# Designing a nanobody against 8-oxo-dGTP diphosphatase

The target is 8-oxo-dGTP diphosphatase from the Bacteroidota/Chlorobiota group.

Target sequence: MQRGNGWCHLPDTRPEPLSHSHTGEAMFDEQDELVRVAVAVIRKDEEVLICQRGINHRYGLKWEFPGGKTIPGETLVECLERELWEEINIEPVKPKELKTIQATYPDGGNFLITFFLVTEFTGELENKVFEDIKWVHPDNISQYEMLQGSVPILPYLK

Starting nanobody, numbered sequentially along the chain: EVQLQASGGGFVQPGGSLRLSCAASGSTISRYSIGWFRQAPGKEREFVSAILGYRPDRSYYADSVKGRFTISRDNSKNTVYLQMNSLRAEDTATYYCAPVGGGGWIDPYRYWGQGTQVTVSS

Predicted structure:
């Protein structure tokens, strides 16, 4: 039985490539194969919600922010709304785009990941798919095994 | 966990219509966003349409089927439907239904089941 795997910021240990600089990047651009991902940084007071991947998923038991991959024709905000409802039973109110990063995983996965700040939501938070969920202060996130590179991203979540 | 069974395929002439069914058991279908996918022999599986569980007024279509196919859900029958009109030879494929959460249609570890065959031919 396939479990939903609402993972998805991926660490980016490389600087964003300069391949789209002035040199006709459309001719060399394979970005049409990038998977678009929407991820929520959900804040309550000074804390953010992190979610632990299930043991049987790729990168099992690592911690992530909730979200997932777009479906064709879906906007990023629509994707965020669907994934948060399906994973943790909430609807974000006026999510704010924080940052987009490009990530390439060792297995060859290529992702364009947009992080949204969510400070207000409706619904009752419920863990529907994760091994565990926790509210943590950003200063303490380094104590958790996050998906690759997530610690350097956290200062952008003020 | 939800189990999904696709059915309703068959032979049809170009310009004809078929209605596919995706029946759910083991859970309530409205808890899930459900997608239809198809695969012709020798081709990659591709997205056809999706309907959201939370927002069933939101549905999505691949450009190749937009205007001809309609996805819908009947909660009393725990079933999602794909109404396929103005069928063309290129619609010939095995059709599958699956939850779309977590990017499942591109997950290499997904089990897809048998699906239902649609053949459009004169």
């Amino acid at each position: 039985m396939q479990r939903g795997n609402g993972w998805c910021h991926l660490p980016d240990t490389r600087p964003e490539p300069l391949s789209h600089s002035h040199t006709g990047e459309a001719m060399f651009d394979e970005q049409d194969e990038l998977v678009r991902v929407a991820v929520a940084v959900i804040r309550k007071d000074e804390e953010v919600l992190i979610c632990q991947r299930g043991i049987n998923h790729r990168y099992g038991l690592k911690w992530e922010f909730p979200g997932g991959k777009t479906i064709p024709g879906e906007t990023l905000v629509e994707c965020l709304e669907r994934e948060l409802w399906e994973e943790i039973n909430i609807e974000p109110v006026k999510p704010k785009e924080l940052k987009t990063i490009q990530a390439t995983y060792p297995d060859g996965g290529n992702f364009l990941i947009t992080f949204f700040l969510v400070t207000e939501f409706t619904g009752e938070l419920e863990n529907k798919v994760f091994e565990d969920i926790k509210w943590v202060h950003p200063d303490n996130i380094s104590q958790y095994e996050m998906l690759q590179g997530s610690v350097p991203i956290l200062p952008y979540l003020k | 966990e939800v189990q999904l069974q696709a059915s309703g395929g068959g032979f049809v002439q170009p310009g004809g219509s078929l209605r596919l069914s995706c029946a759910a058991s083991g859970s309530t279908i409205s808890r899930y966003s459900i997608g239809w996918f198809r695969q012709a022999p020798g081709k990659e599986r591709e997205f056809v349409s999706a309907i959201l569980g939370y927002r069933p007024d939101r549905s999505y279509y691949a450009d190749s089927v937009k205007g001809r196919f309609t996805i819908s859900r009947d909660n009393s029958k725990n079933t999602v439907y794909l109404q396929m009109n103005s069928l063309r030879a290129e619609d010939t494929a095995t059709y599958y239904c699956a939850p779309v959460g977590g990017g499942g249609w591109i997950d290499p570890y997904r089990y897809w089941g048998q699906g239902t065959q649609v053949t459009v031919s004169s």

Every structure here, and every gain, loss or tie in binding, is a computed estimate rather than a measurement.

## CDR2 and the surrounding loops

What does S30T/L52E do to the starting nanobody? The design is predicted to bind more tightly and becomes the parent, the best design so far and the base for further mutations. In CDR1, T30 only grazes target W85, as serine did. In CDR2, E52 lies against target R82 as leucine did, and its negative charge may suit that arginine despite the nearby target E74. The binder also shifts, and its R55 gains a salt bridge to target E81, so the cause is hard to isolate.

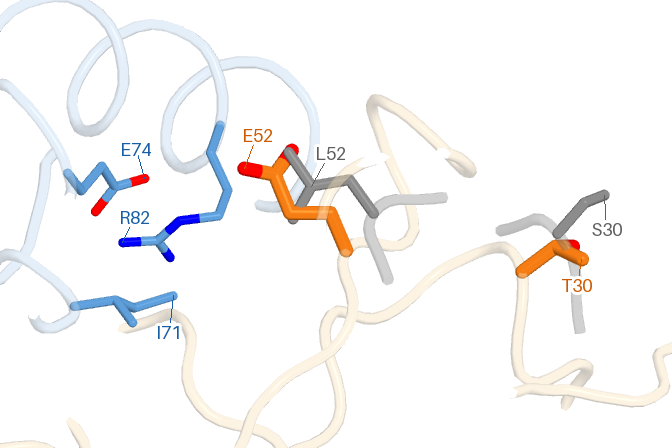
L52E and S30T near target I71, E74 and R82, with old side chains in gray, new ones in orange and target residues in blue. Dashes in these pictures mark polar contacts in a single prediction; the discussion ignores those that don't recur across predictions.

How does Y54V/R55N in CDR2 compare with this parent? It is predicted to bind much more weakly. In the parent, Y54 rests against target E81, W85 and E91, while R55 pairs with E81 and hydrogen-bonds to the backbone of E78. The design has no reliable modelled placement, but losing a broad ring and a complementary charge together is a plausible cause.

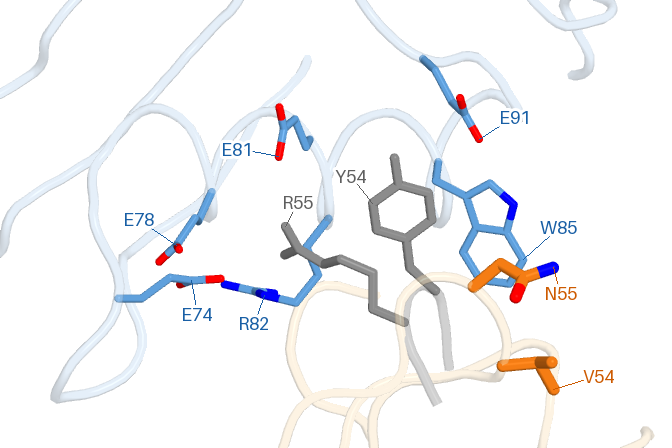
Y54V and R55N laid onto the parent's pose, near target E78, E81, W85 and E91.

What happens with Y54L/Y109V? Predicted binding is weaker. L54 keeps the contact with target W85 but loses E81 and E91, suggesting that leucine covers too little of this surface. In CDR3, V109 gives up the tyrosine's faint contact with target R58. The binder moves, and its own R55 and R58 lose their salt bridges to target E81 and E78.

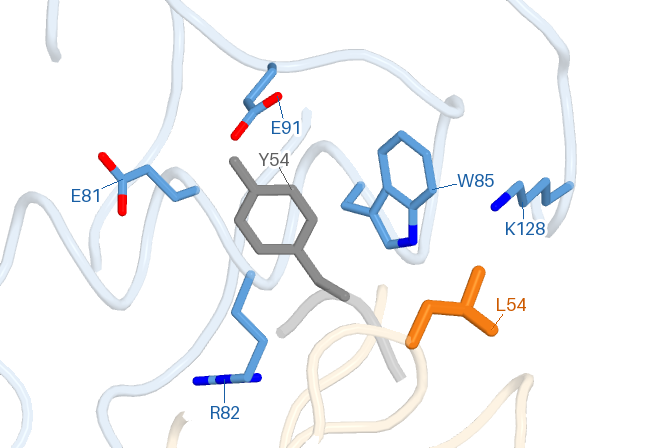
Y54L beside target E81, R82, W85 and E91.

## The loops facing target E83, E86 and E87

Does R31S/G102R change the picture? The design is predicted to bind about as tightly as the parent, which stays in place. In CDR3, R102 keeps a backbone hydrogen bond to target E83 and adds salt bridges to E64 and E87, but approaches the positive target R53. In CDR1, S31 loses the arginine's salt bridge to target E126 along with its unfavorable closeness to K128. These gains and costs may cancel.

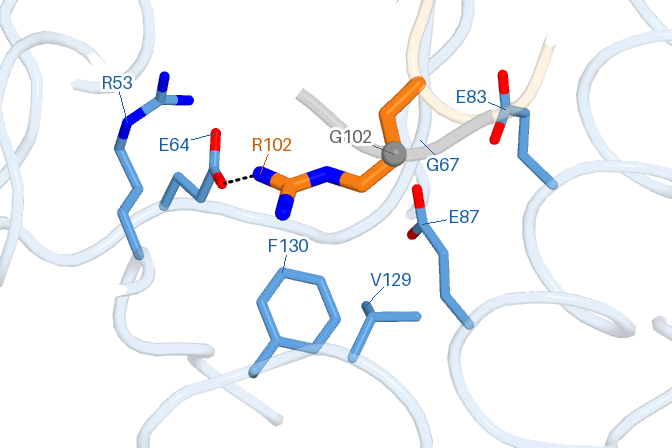
G102R among target R53, E64, E83, E87 and F130.

What follows from S33R/Y109W? The model predicts much weaker binding and finds no dependable pose. The parent's S33, in CDR1, hydrogen-bonds to target E86 through both backbone and side chain, whereas Y109 only brushes target R58. Arginine complements glutamate in charge, but it may be too long for a spot where serine fits closely.

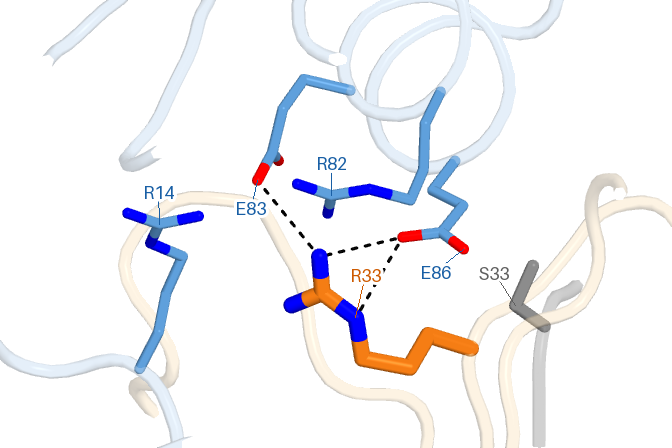
S33R near target R82, E83 and E86.

How does the parent respond to R58Y/G103S? With these mutations it is predicted to bind more weakly. Binder Y58, in CDR2, still lies against target E78 but cannot form the arginine's salt bridge. In CDR3, S103 adds backbone hydrogen bonds to target R53 and E87 and touches F130, where glycine had no lasting contact. The lost charge pair may outweigh these additions, or the loop may need glycine's flexibility.

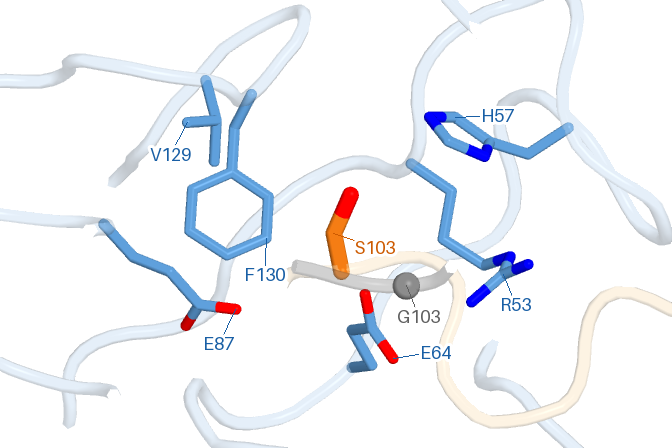
G103S near target R53, E87 and F130.

## Where CDR2 and CDR3 meet the target

What is the effect of G53H/Y109W? Predicted binding is essentially unchanged, and the parent is retained. In CDR2, H53 settles against target W85, which glycine hardly reached, and W109 lies against target D12 and R58. The extra contact brings no net benefit, perhaps because the shift puts binder R55 near the like-charged target R82. Since W109 is tolerated here, S33R is the likelier cause of the earlier S33R/Y109W result.

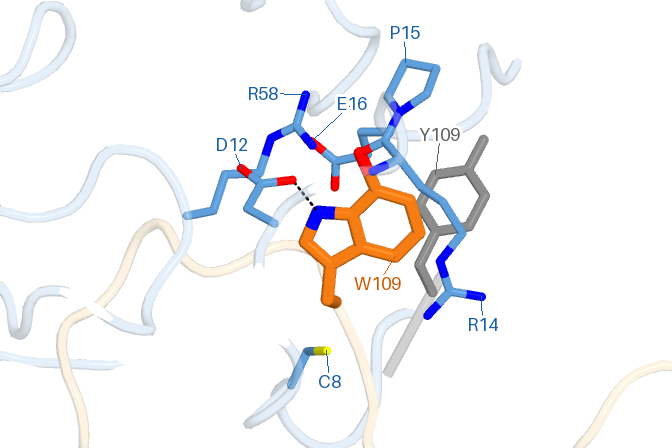
Y109W near target D12 and R58, with the parent laid onto the new pose.

And G53P/G102A? This design is predicted to bind much more weakly, and its position on the target is uncertain. In the parent, G53 skims target W85 and E86, and the G102 backbone hydrogen-bonds to E83 and E87. Both positions have accepted larger residues in other designs, so size alone is an unlikely explanation. Proline's rigid backbone may distort CDR2, though the alanine could also contribute.

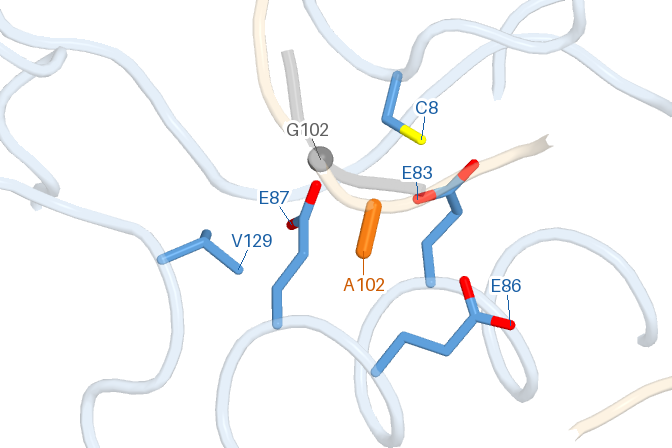
G102A near target E83, E86 and E87.

Where does E52H/G103N leave the design? It is predicted to bind more weakly than the parent. H52 lies against target W85 instead of R82, and binder Y54 loses contact with E91. N103 makes only a glancing contact with target K69. Removing the acid beside R82 may be costly, but this is also another weaker design that replaces G103.

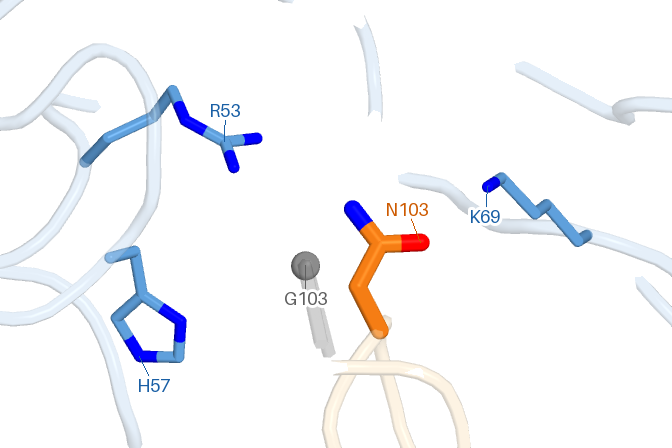
G103N near target R53, H57 and K69.

What comes of A50Y/Y109T? The prediction is weaker binding, in a different pose. In CDR2, A50 lightly touches target I71, whereas Y50 hydrogen-bonds to E86. T109 trades a faint contact with target R58 for an equally faint one with N56. A bulky ring at position 50 may not fit the original arrangement, so its hydrogen bond could come at the price of repositioning the binder.

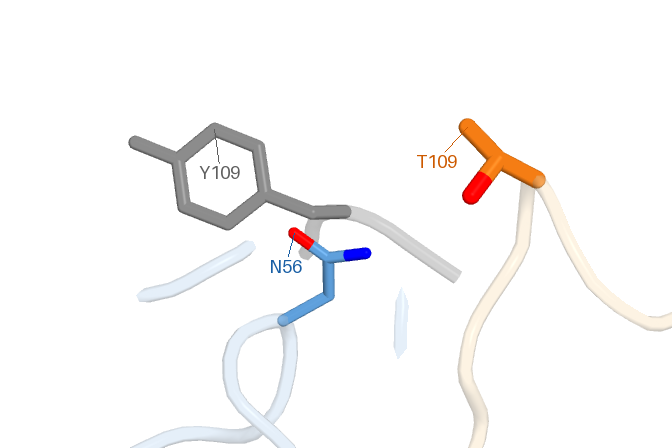
Y109T near target N56, with the parent laid onto the new pose.

How does T30S/G101R fare? It is predicted to bind more tightly and becomes the parent, carrying E52 forward. Position 30 returns to serine and has no stable target contact. In CDR3, G101 only skirted target R82, E83 and E86, while R101 reaches E87 and V129. A long, positive side chain plausibly suits this acidic patch, although no salt bridge is modelled for it. Binder R31 also settles against target W85 and E86 and hydrogen-bonds to the W85 backbone.

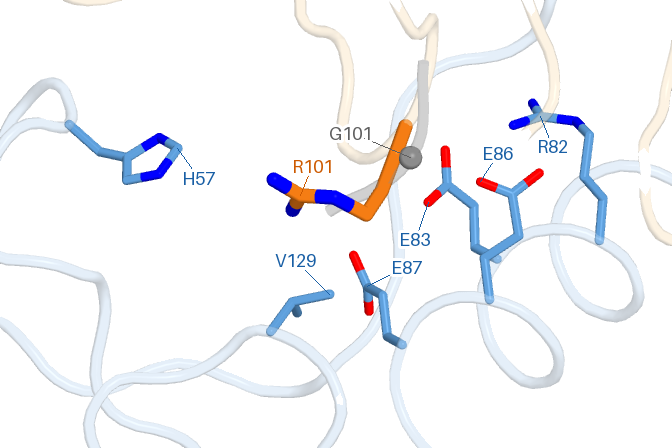
G101R among target E83, E86, E87 and V129.

## The W85 patch and the length of CDR3

What does Y54E/Y111G do to the new parent? Binding is predicted to be much weaker, with no trustworthy pose. The parent's Y54 spans target E81, R82, W85 and E91 and hydrogen-bonds to E91. Glutamate removes the ring and brings negative charge toward those acids, which probably repel it. Y111, in CDR3, has no consistent target contact, but replacing it with glycine could loosen the loop.

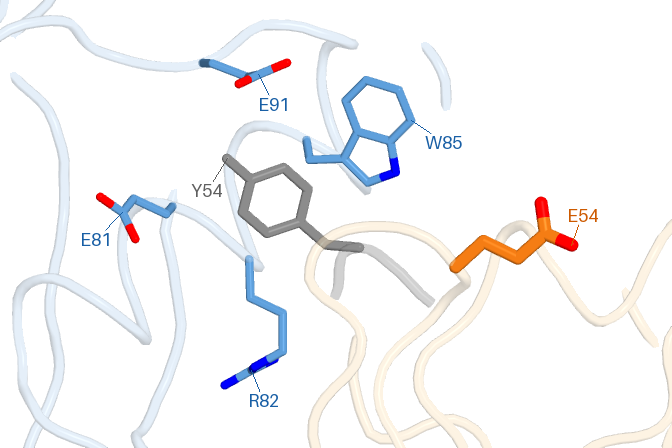
Y54E laid onto the parent's pose, near target E81, R82, W85 and E91.

What about G102Y/R110P, both in CDR3? The design is predicted to bind on a par with the parent and is not carried forward. Y102 loses the backbone hydrogen bond to target E83 and just brushes H57. P110 grazes target W7, where arginine made no steady contact. As the binder shifts, R101 forms a salt bridge with target E83 and the G103 backbone bonds to target R53, which may offset the loss.

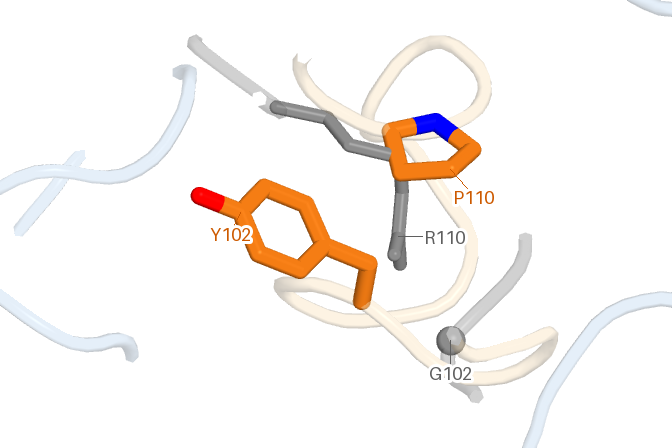
G102Y and R110P, with the parent laid onto the new pose and no target residue close enough to draw.

Does G102I/D107N, in the same loop, behave similarly? It is predicted to bind much more weakly. The binder adopts another pose, in which I102 leaves target E83 for I71, R82 and E86. N107 loses the aspartate's light contacts with target L10, P11, D12 and R58. Since arginine and tyrosine were tolerated at 102, isoleucine's branching next to the backbone may matter more than its bulk. The lost charge at 107 is another possible cause.

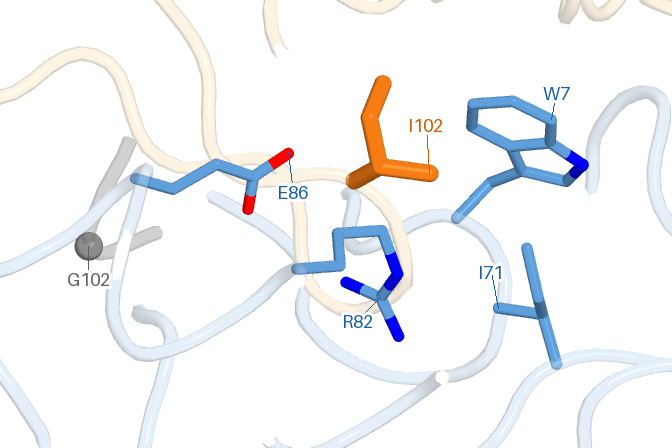
G102I near target I71, R82 and E86, with the parent laid onto the new pose.

What happens when Y32F/Y54F removes two hydroxyl groups? Predicted binding stays about the same, so the parent stands. F54 still covers target E81, R82, W85 and E91, without the hydrogen bond to E91. In CDR1, F32 lies against target E86 and V129, where tyrosine only grazed E86. Alongside the valine, leucine and glutamate designs, this suggests that the ring at 54 matters more than its hydroxyl, although F32 could be compensating.

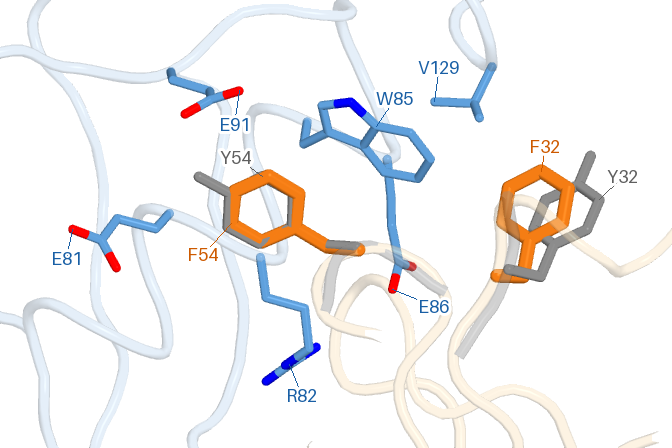
Y54F and Y32F near target E81, R82, W85, E86, E91 and V129.

How does S33L/Y109Q compare? The design is predicted to bind much more weakly. L33 keeps the backbone hydrogen bond to target E86 but loses the side-chain one, and presses against I71 and R82. Q109 loses the tyrosine's contact with target R58, and binder R101 slips away from V129. As with arginine, a larger residue at 33 may disturb a close fit, though the missing ring at 109 could share responsibility.

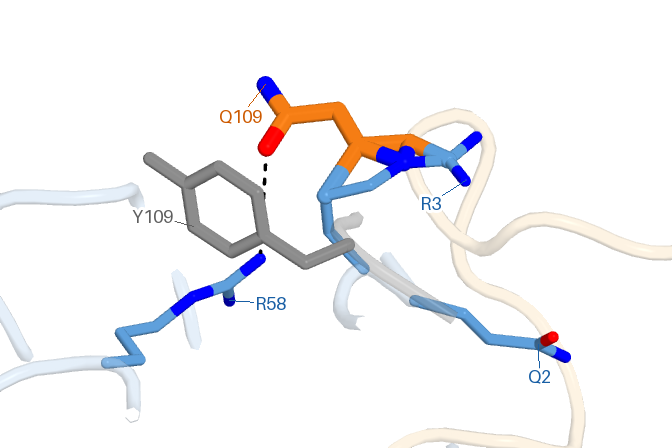
Y109Q near target Q2, R3 and R58, with the parent laid onto the new pose.

## The interface as a whole

The best design is the parent produced by T30S/G101R. It differs from the start only by L52E/G101R and is predicted to bind much more tightly, with a confidently modelled interface.

Final sequence: EVQLQASGGGFVQPGGSLRLSCAASGSTISRYSIGWFRQAPGKEREFVSAIEGYRPDRSYYADSVKGRFTISRDNSKNTVYLQMNSLRAEDTATYYCAPVRGGGWIDPYRYWGQGTQVTVSS

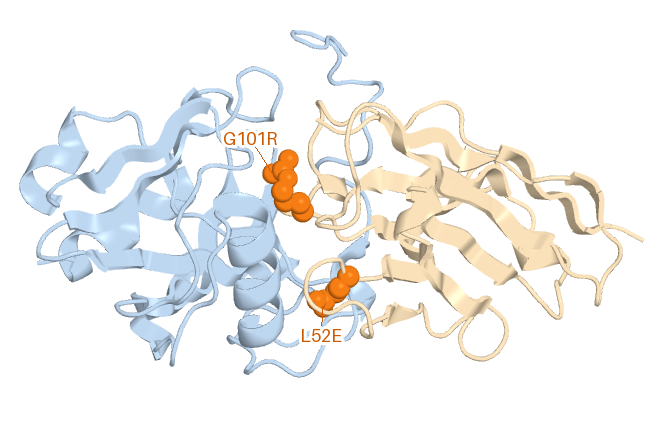
The final complex, with the target in pale blue, the binder in pale orange and the side chains that differ from the start as orange spheres.

The predictions favor a binder that meets the target's acidic helical surface with well-placed arginines: R55 at E81, R58 at E78 and R101 beside E87. They also favor glutamate at binder position 52 against target R82, an aromatic ring at 54 across target W85 and E91, and a small serine at 33 bonding to target E86.

Around this core, binder F47, A50, Y60 and V100 cover target I71, R31 lies against target W85, W105 and I106 meet target K69, and an aromatic residue at 109 rests on target R58. Position 102 tolerates some large side chains without predicted gain, while glycine remains the safer choice at 103.

The predictions argue against larger residues at 33 or 50, proline at 53, nonaromatic residues at 54 or 109, and loss of the arginines at 55 and 58. G102I/D107N is also disfavored. Because the mutations came in pairs, each single-position preference is an inference, and added contacts alone often bring no predicted gain in binding.